# Tuning an antibody Fv against SecB

The starting design is an antibody Fv that sits across a set of β-strands, and the loops beside them, on the preprotein translocase subunit SecB from Companilactobacillus. All structures and outcomes here are computed, and none has been tested at the bench.

Target: MNTEQNKSILEFTNPVLKRAIFQPNPKFDKKNSKNIKMNLKTSNSGIDTKLEYHSSDVVLTVTNISSDDSLSSNEDPFVLIVSMAARFRWPESTPKDVEESFVRTNAPSLLLSYIRPLVSNITGLSEFGIQNIPFIDFTNSIED

Starting Fv: VH: DVQLQESGPSLVKPSQTLSLTCSVTGDSVSRGGWSWIRKFPGNRLEYMGYVSYFGFPYYNPSLKSRISITRDTSKNQYYLDLNSVTTEDTATYYCANEFFEYWGQGTLVTVSA VL: DIVLTQSPATLSVTPGNSVSLSCRASQSVDFYLHWYQQKSHESPRLLIKFFLLRDSGIPSRFSGSGSGTDFTLSINSVETEDFGMYFCQQDDSLPYTFGGGTKLEIK

A model of the two together, with the target as the first chain:
């Protein structure tokens, strides 16, 4: 079996890094350390129907910041923010519910596969130890 | 270092099209997203839209029927066209990169009969 | 559209004193809130990104705090070069929006 025989109808450009920030927290105290939680957010440019295919720019952002988080505390060893994007396209004949799944689920899952090794490498080179993003189910997330 | 410079007319008559050029140096227009922002009298800032890394535009819905943002990678420039202007379009127009880290110096455009 | 409301509109301060500027969002912008300074006849300059991170080269007297919908820019020991306009900006949701600004002026 080769890749041409099993090629998905969902195509994408090479993902690009839009933002990458890693900043150690100078106030961090190892005595107060806790498990680092990663938060994910997806966004998209809407569905472009002007061509013989449909397409969308999809962005996935991964960070250890939350909406309620305060990095003035000494509980977090660093700030990490990574955003990657790609343009995804699929046939115009694709059913609406399937195309919605492409943008909300498949595209973010694909982008996460590029962000995982980046986060692992960045944190693994730090004094704070490797952080690996677990398997994420985008089908149940309220995104965008 | 990345530098952005707006150019175009400083005076435009009502109902005409306002056309501005942003010249980019220190980076390639094809390697990023690029935005237009305007500041009205009274210091209100309005995001107008961008052209993405992938060459696709986004327009603020408040302007969608009147605005066009395009780029020319061979000239390392991107452009704003705003159709059917009125005196309410009088503002200082800025080009900037996608996340507003680098701004042009701004150009005042007055719409007056 | 997400509306960002800045207060006060004008803030008069004697150099050496400290001030706080408020930005409130009409809905949560998560951590996607940024602060800009614009002096007379200049372009906006990024000060604070992601509500709490100083941009490169920004003096430590500038700091940011907040959560979700309520954000504060603090300036400890205001210097004469700090007078001008301050704007908050969100990039959580398109279209991106700016606050109405706070003018920081000498008392």

H: and L: mark the heavy and light chains, each numbered sequentially, and unprefixed residues belong to the target. CDR-H2 covers V16, D57 and A85 through R87. CDR-H3 and CDR-L3 bring acidic side chains to K18, R19 and K41, while CDR-L1 and CDR-L2 lie over a largely nonpolar patch around I21, I65, V79 and I81. Each step modifies the parent, meaning the best design so far.

## The heavy-chain loops

The first step is H:F54→H, in CDR-H2, where the phenyl ring rests against T13, D57, A85, A86 and R87. This variant is predicted to bind far more weakly than the parent. No reliable docked arrangement emerges for it. Histidine is smaller and more polar, and probably makes a poor partner for the two alanines.

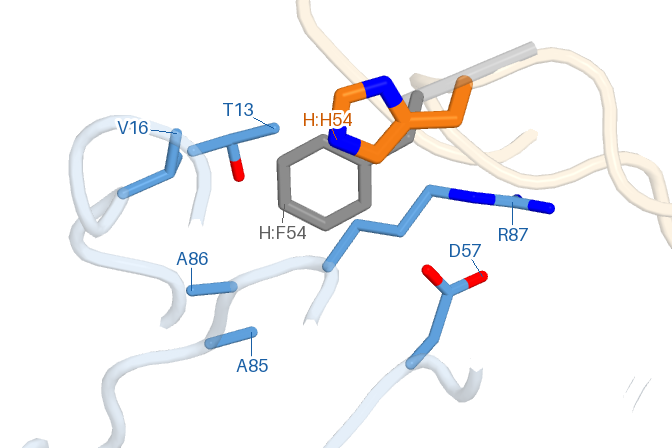
H:F54→H beside T13, D57 and A85 through R87, with the old side chain gray, the new one orange and target residues blue. Each close-up shows one of several predicted models, with close polar atoms joined by dashes; the description keeps to bonds found in a majority of the models.

Next, H:F56→R is paired with H:F99→Y. H:F56 leans on R87, and H:F99, in CDR-H3, on K18 and R19. The pair is likely a wash, so the parent stays. The tyrosine keeps both contacts, and the arginine hydrogen-bonds to S45 instead of touching R87. H:S52 loses its bond to D57 and H:F54 its contact with T13, so gains and losses may cancel.

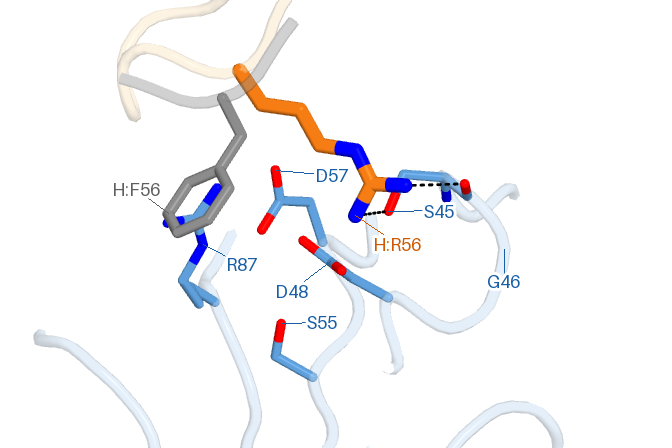
H:F56→R with S45, D57 and R87.

## CDR-L3 and the basic residues

L:D91→E lengthens a side chain that forms a salt bridge with R19. The binder bearing it is predicted to engage the target more tightly, and it becomes the parent. The same bridge is present afterward, so the contacts alone don't explain the gain. The extra methylene may let the carboxylate meet the arginine with less strain.

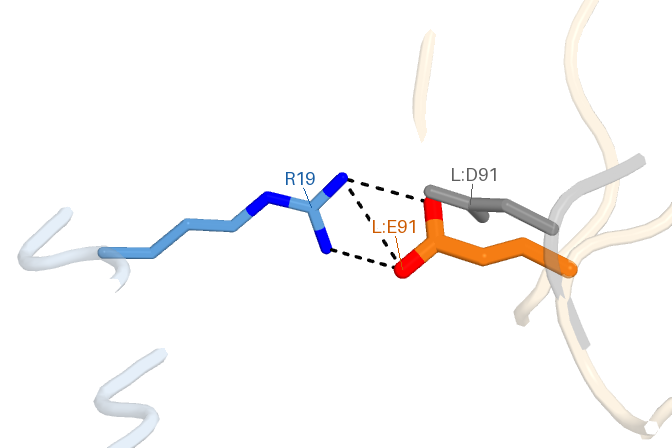
L:D91→E facing R19.

L:Y32→V and L:E91→R come together, replacing a CDR-L1 ring that lies against K41 and the acid paired with R19. Introduced into this binder, they are expected to impair binding severely. The complex can no longer be placed with confidence. An arginine facing R19 should be repelled, but the lost tyrosine could matter too, and this step can't separate them.

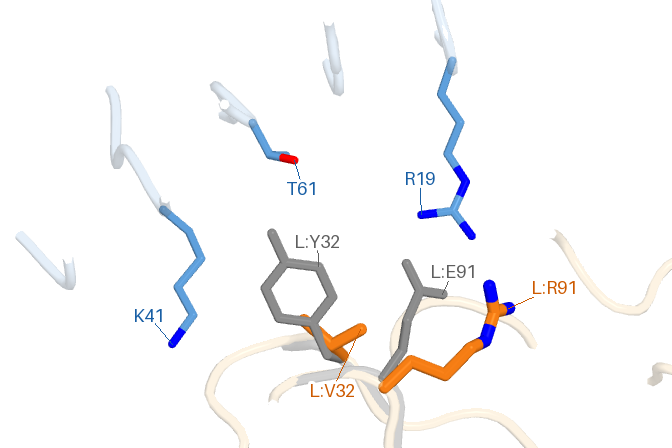
L:Y32→V and L:E91→R laid onto the parent's pose, near R19, K41 and T61.

L:E91→W changes only the partner of R19. Predicted affinity falls far below the parent's. The tryptophan finds no lasting contact with the target. Aromatic rings can stack on arginine, but this site seems to need a negative charge, which aspartate and glutamate both supply.

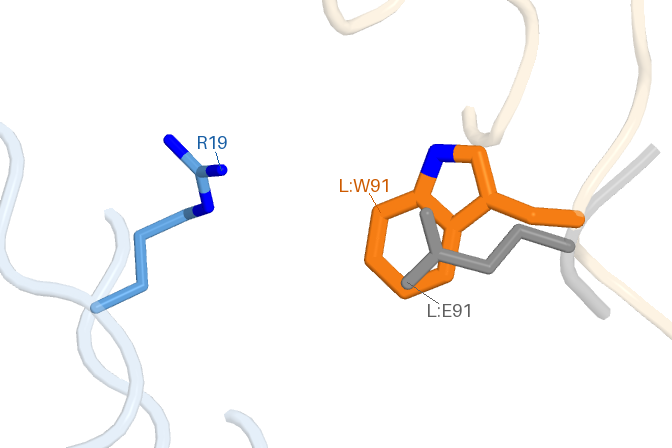
L:E91→W next to R19.

## Around D57, R87 and K18

H:Y58→T alters a CDR-H2 residue that just grazes S45, while H:F99→E replaces the ring on K18 and R19. This variant is expected to bind on par with the parent and is not kept. The threonine still only grazes S45, and the glutamate hardly reaches either basic residue. Placing an acid near positive charges evidently doesn't guarantee a salt bridge.

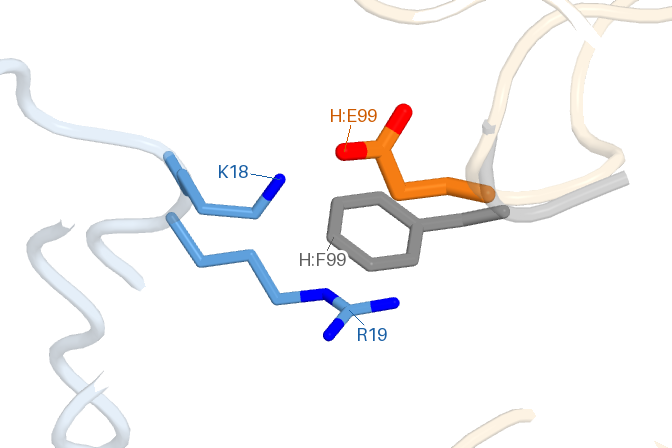
H:F99→E beside K18 and R19.

H:F56→S swaps the ring on R87 for a small hydroxyl-bearing side chain. It is likely neutral, and the parent is unchanged. Serine hydrogen-bonds to both D57 and R87, but the bond from H:S52 to D57 disappears, so this may be an even trade.

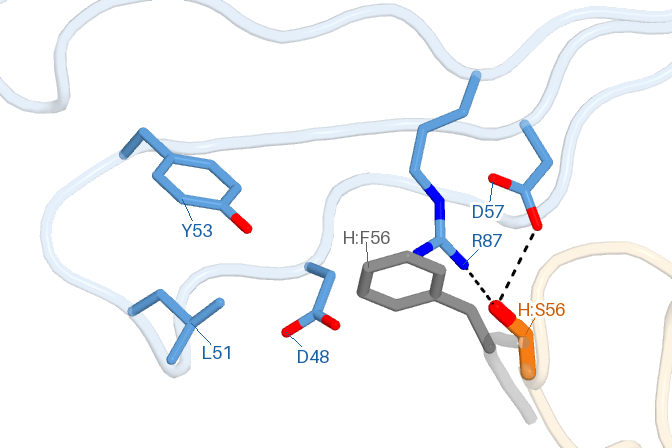
H:F56→S with D57 and R87.

The next step combines H:F56→S, again removing the ring from R87, with H:S52→N, at the serine bonded to D57. The double variant is modelled as gripping the target more tightly and takes over as parent. H:N52 and H:S56 both bond to D57, and H:S56 also bonds to R87. Backbone hydrogen bonds appear from H:F54 to R87 and from L:D92 to K41, though H:F99 slips off K18.

Since H:F56→S alone makes no clear difference, the asparagine is what tips the balance, perhaps by reaching D57 where serine no longer does. Whether it would help beside the original phenylalanine is untested.

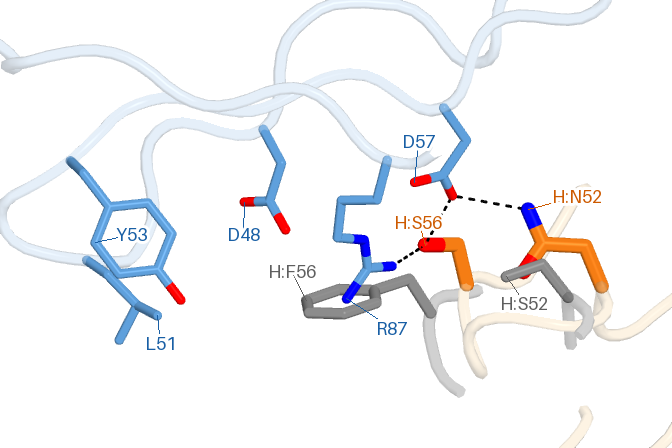
H:S52→N and H:F56→S around D57 and R87.

## CDR-L2 and the nonpolar patch

L:F50→L replaces a ring that spans R19, I21 and I81. In this binder, the change is expected to weaken binding. Leucine retains only I81. It is just as much a nonpolar residue, but apparently lacks the reach and flat face needed to cover all three.

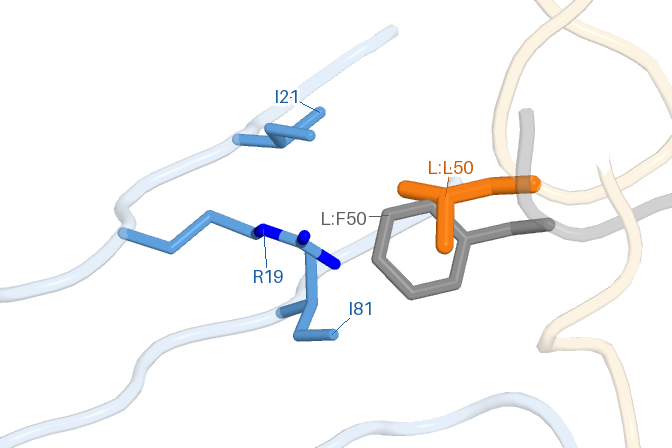
L:F50→L among R19, I21 and I81.

L:L52→I moves the branch point of a side chain resting on L71. Computed affinity stays level with the parent's, so the leucine remains. Isoleucine keeps L71 and adds S70, suggesting that either shape suits this spot.

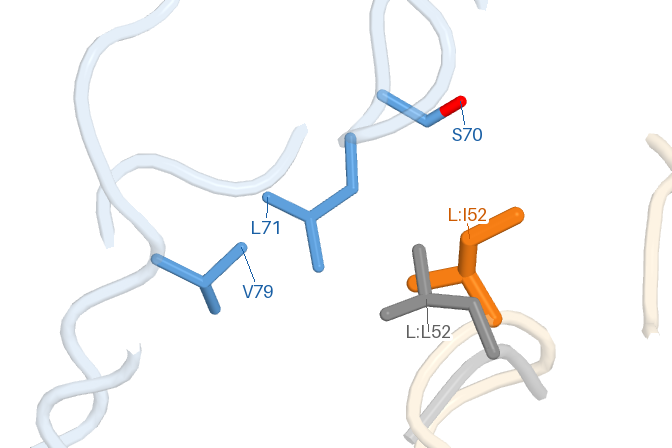
L:L52→I near S70, L71 and V79.

L:F50→W enlarges the ring on R19, I21 and I81, and L:F51→R replaces a neighbor that only brushes D69. The variant is predicted to show weaker binding than the parent. Yet the tryptophan keeps all three partners and adds I65, the arginine bonds to the S66 backbone, L:D30 bonds to S67, and H:F99 regains K18. These contacts don't account for the result, and neither change can be singled out.

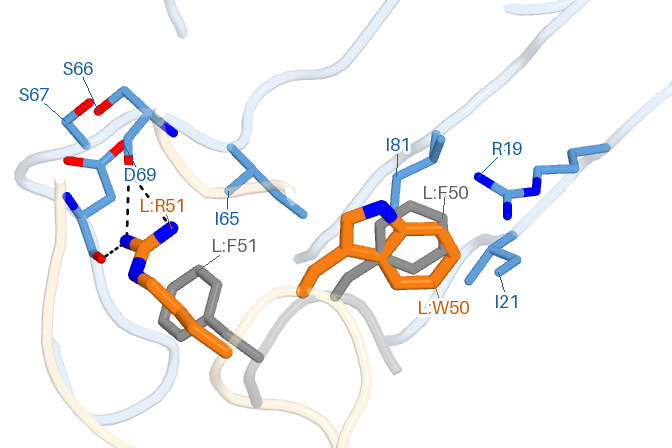
L:F50→W and L:F51→R with R19, I21, I65, S66 and I81.

## CDR-H2 and CDR-L2

H:F54→K puts a flexible, charged chain in place of the ring that now lies on D57, A85, A86 and R87. It is likely a major setback. As with histidine, no dependable binding pose is found. Lysine could in principle pair with D57, but it would also sit near R87, and both replacements point to a need for a broad nonpolar surface.

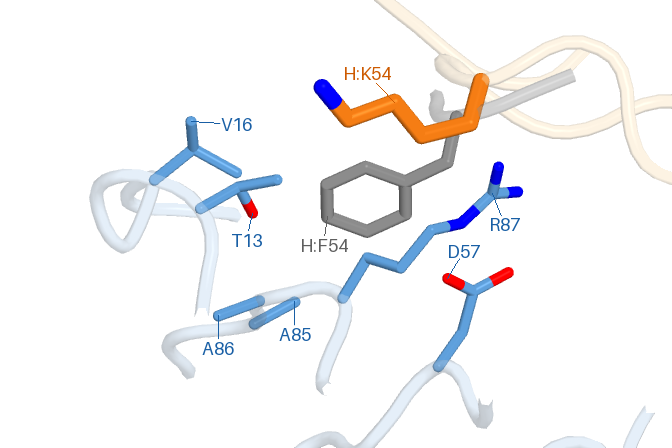
H:F54→K beside D57, A85, A86 and R87.

H:Y53→G removes the side chain that covers V16, and L:L52→P alters the one on L71. The binder bearing both is predicted to hold the target less tightly. Glycine makes no consistent contact, while proline still touches L71 and L:D30 settles against S67. Uncovering V16 is a plausible cause, but either change could also disturb its loop's backbone.

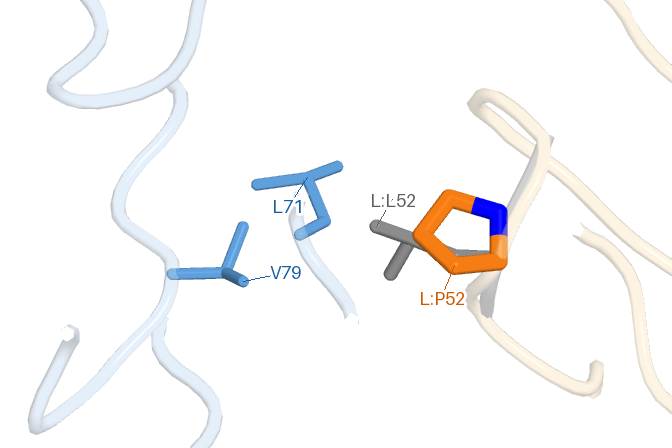
L:L52→P near L71 and V79.

H:S56→A deletes the hydroxyl that bonds to D57 and R87. The change is expected to leave binding about where it is, and serine stays. Alanine makes only glancing contact with either residue, so those two hydrogen bonds seem to be worth little, perhaps because water can satisfy the same groups.

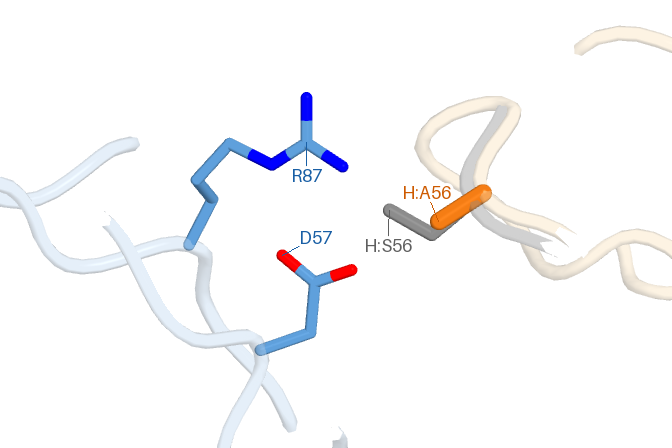
H:S56→A with D57 and R87.

L:L53→H replaces a CDR-L2 leucine that sits against Q23 and V79 in the parent. Predicted affinity drops below the parent's. Histidine keeps V79 but loses Q23, and a flat, polar ring may fit here less well than a branched aliphatic chain.

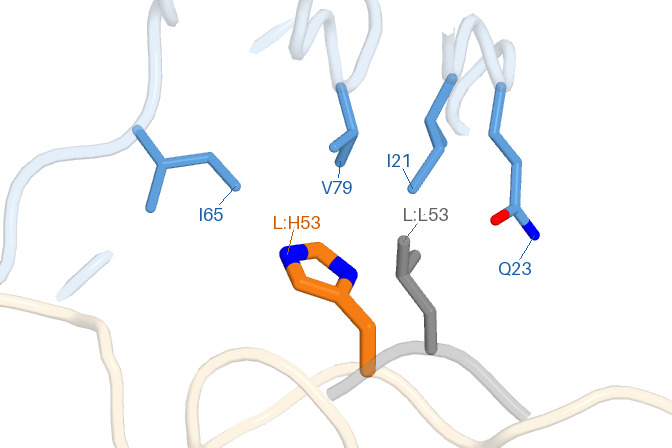
L:L53→H near Q23 and V79.

L:L53→F tries a nonpolar ring at the same Q23 and V79 site, together with H:F99→Q, where the phenylalanine rests on R19. This variant, too, is expected to show weaker binding than the parent. L:F53 keeps only V79, the glutamine scarcely reaches K18 or R19, and L:L52 loses L71. The resemblance to the histidine result hints that rings fit poorly at L:53, though the glutamine may contribute.

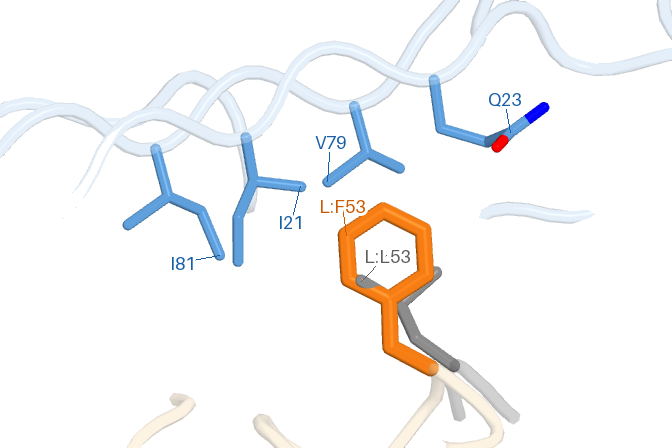
L:L53→F among I21, Q23, V79 and I81.

## CDR-L1 and the loop after I65

L:F31→I exchanges the ring lying on T63 and I65 for a compact, branched side chain. It is likely an improvement and becomes the parent. Isoleucine keeps both contacts and adds S66, while L:D30 gains a hydrogen bond to S66 and H:F99 returns to K18. The smaller residue may let the two loops sit closer, even though L:D30 now approaches the like-charged D68.

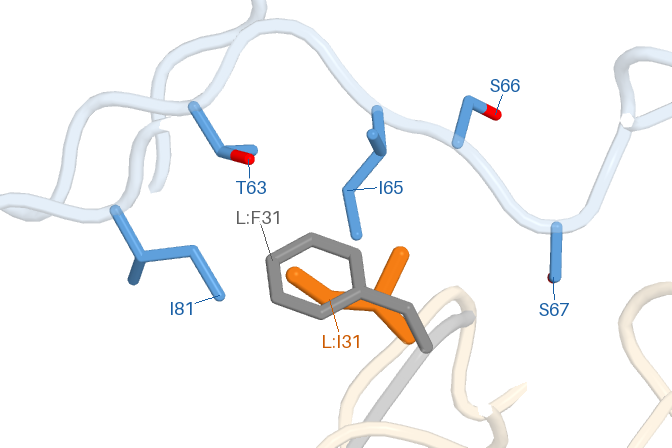
L:F31→I against T63, I65 and S66.

## The resulting interface

The best design overall carries H:S52→N, H:F56→S, L:F31→I and L:D91→E. It is predicted to bind far better than the starting Fv, with a confidently modelled interface.

Best design: VH: DVQLQESGPSLVKPSQTLSLTCSVTGDSVSRGGWSWIRKFPGNRLEYMGYVNYFGSPYYNPSLKSRISITRDTSKNQYYLDLNSVTTEDTATYYCANEFFEYWGQGTLVTVSA VL: DIVLTQSPATLSVTPGNSVSLSCRASQSVDIYLHWYQQKSHESPRLLIKFFLLRDSGIPSRFSGSGSGTDFTLSINSVETEDFGMYFCQQEDSLPYTFGGGTKLEIK

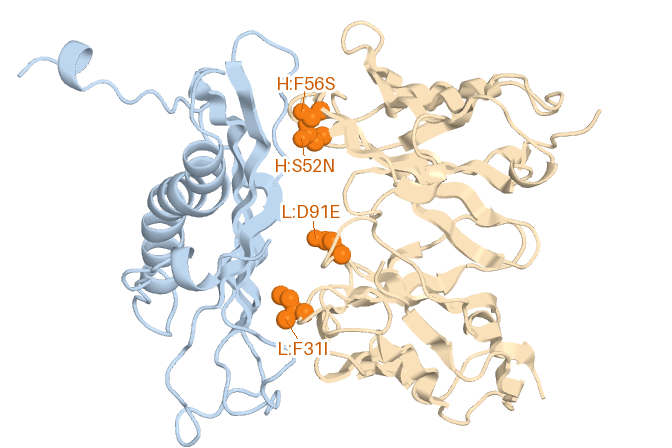
The whole complex, with the target pale blue, the binder pale orange and side chains that differ from the start as orange spheres.

## What this target wants

The predictions favor two anchors above all: a phenylalanine at H:54, over A85, A86 and R87, and an acid at L:91, facing R19, with glutamate preferred to aspartate. H:E98 and L:D92 also form salt bridges, with K18 and K41, although neither is varied here. H:Y53 on V16 and L:Y32 on K41 look worth keeping, but each is changed only as part of a pair.

On the nonpolar patch, the predictions favor phenylalanine at L:50, leucine at L:53 and isoleucine at L:31, so shape appears to matter more than bulk. Near D57, they favor asparagine at H:52 alongside a small residue at H:56, either serine or alanine. H:99 appears fairly tolerant, and L:52 accepts leucine or isoleucine.

The changes to avoid are polar or charged residues at H:54, loss of the acid at L:91, a smaller side chain at L:50 and, probably, rings at L:53. Extra contacts are no assurance of better predicted binding, so protect the anchors first and then adjust the fit around them.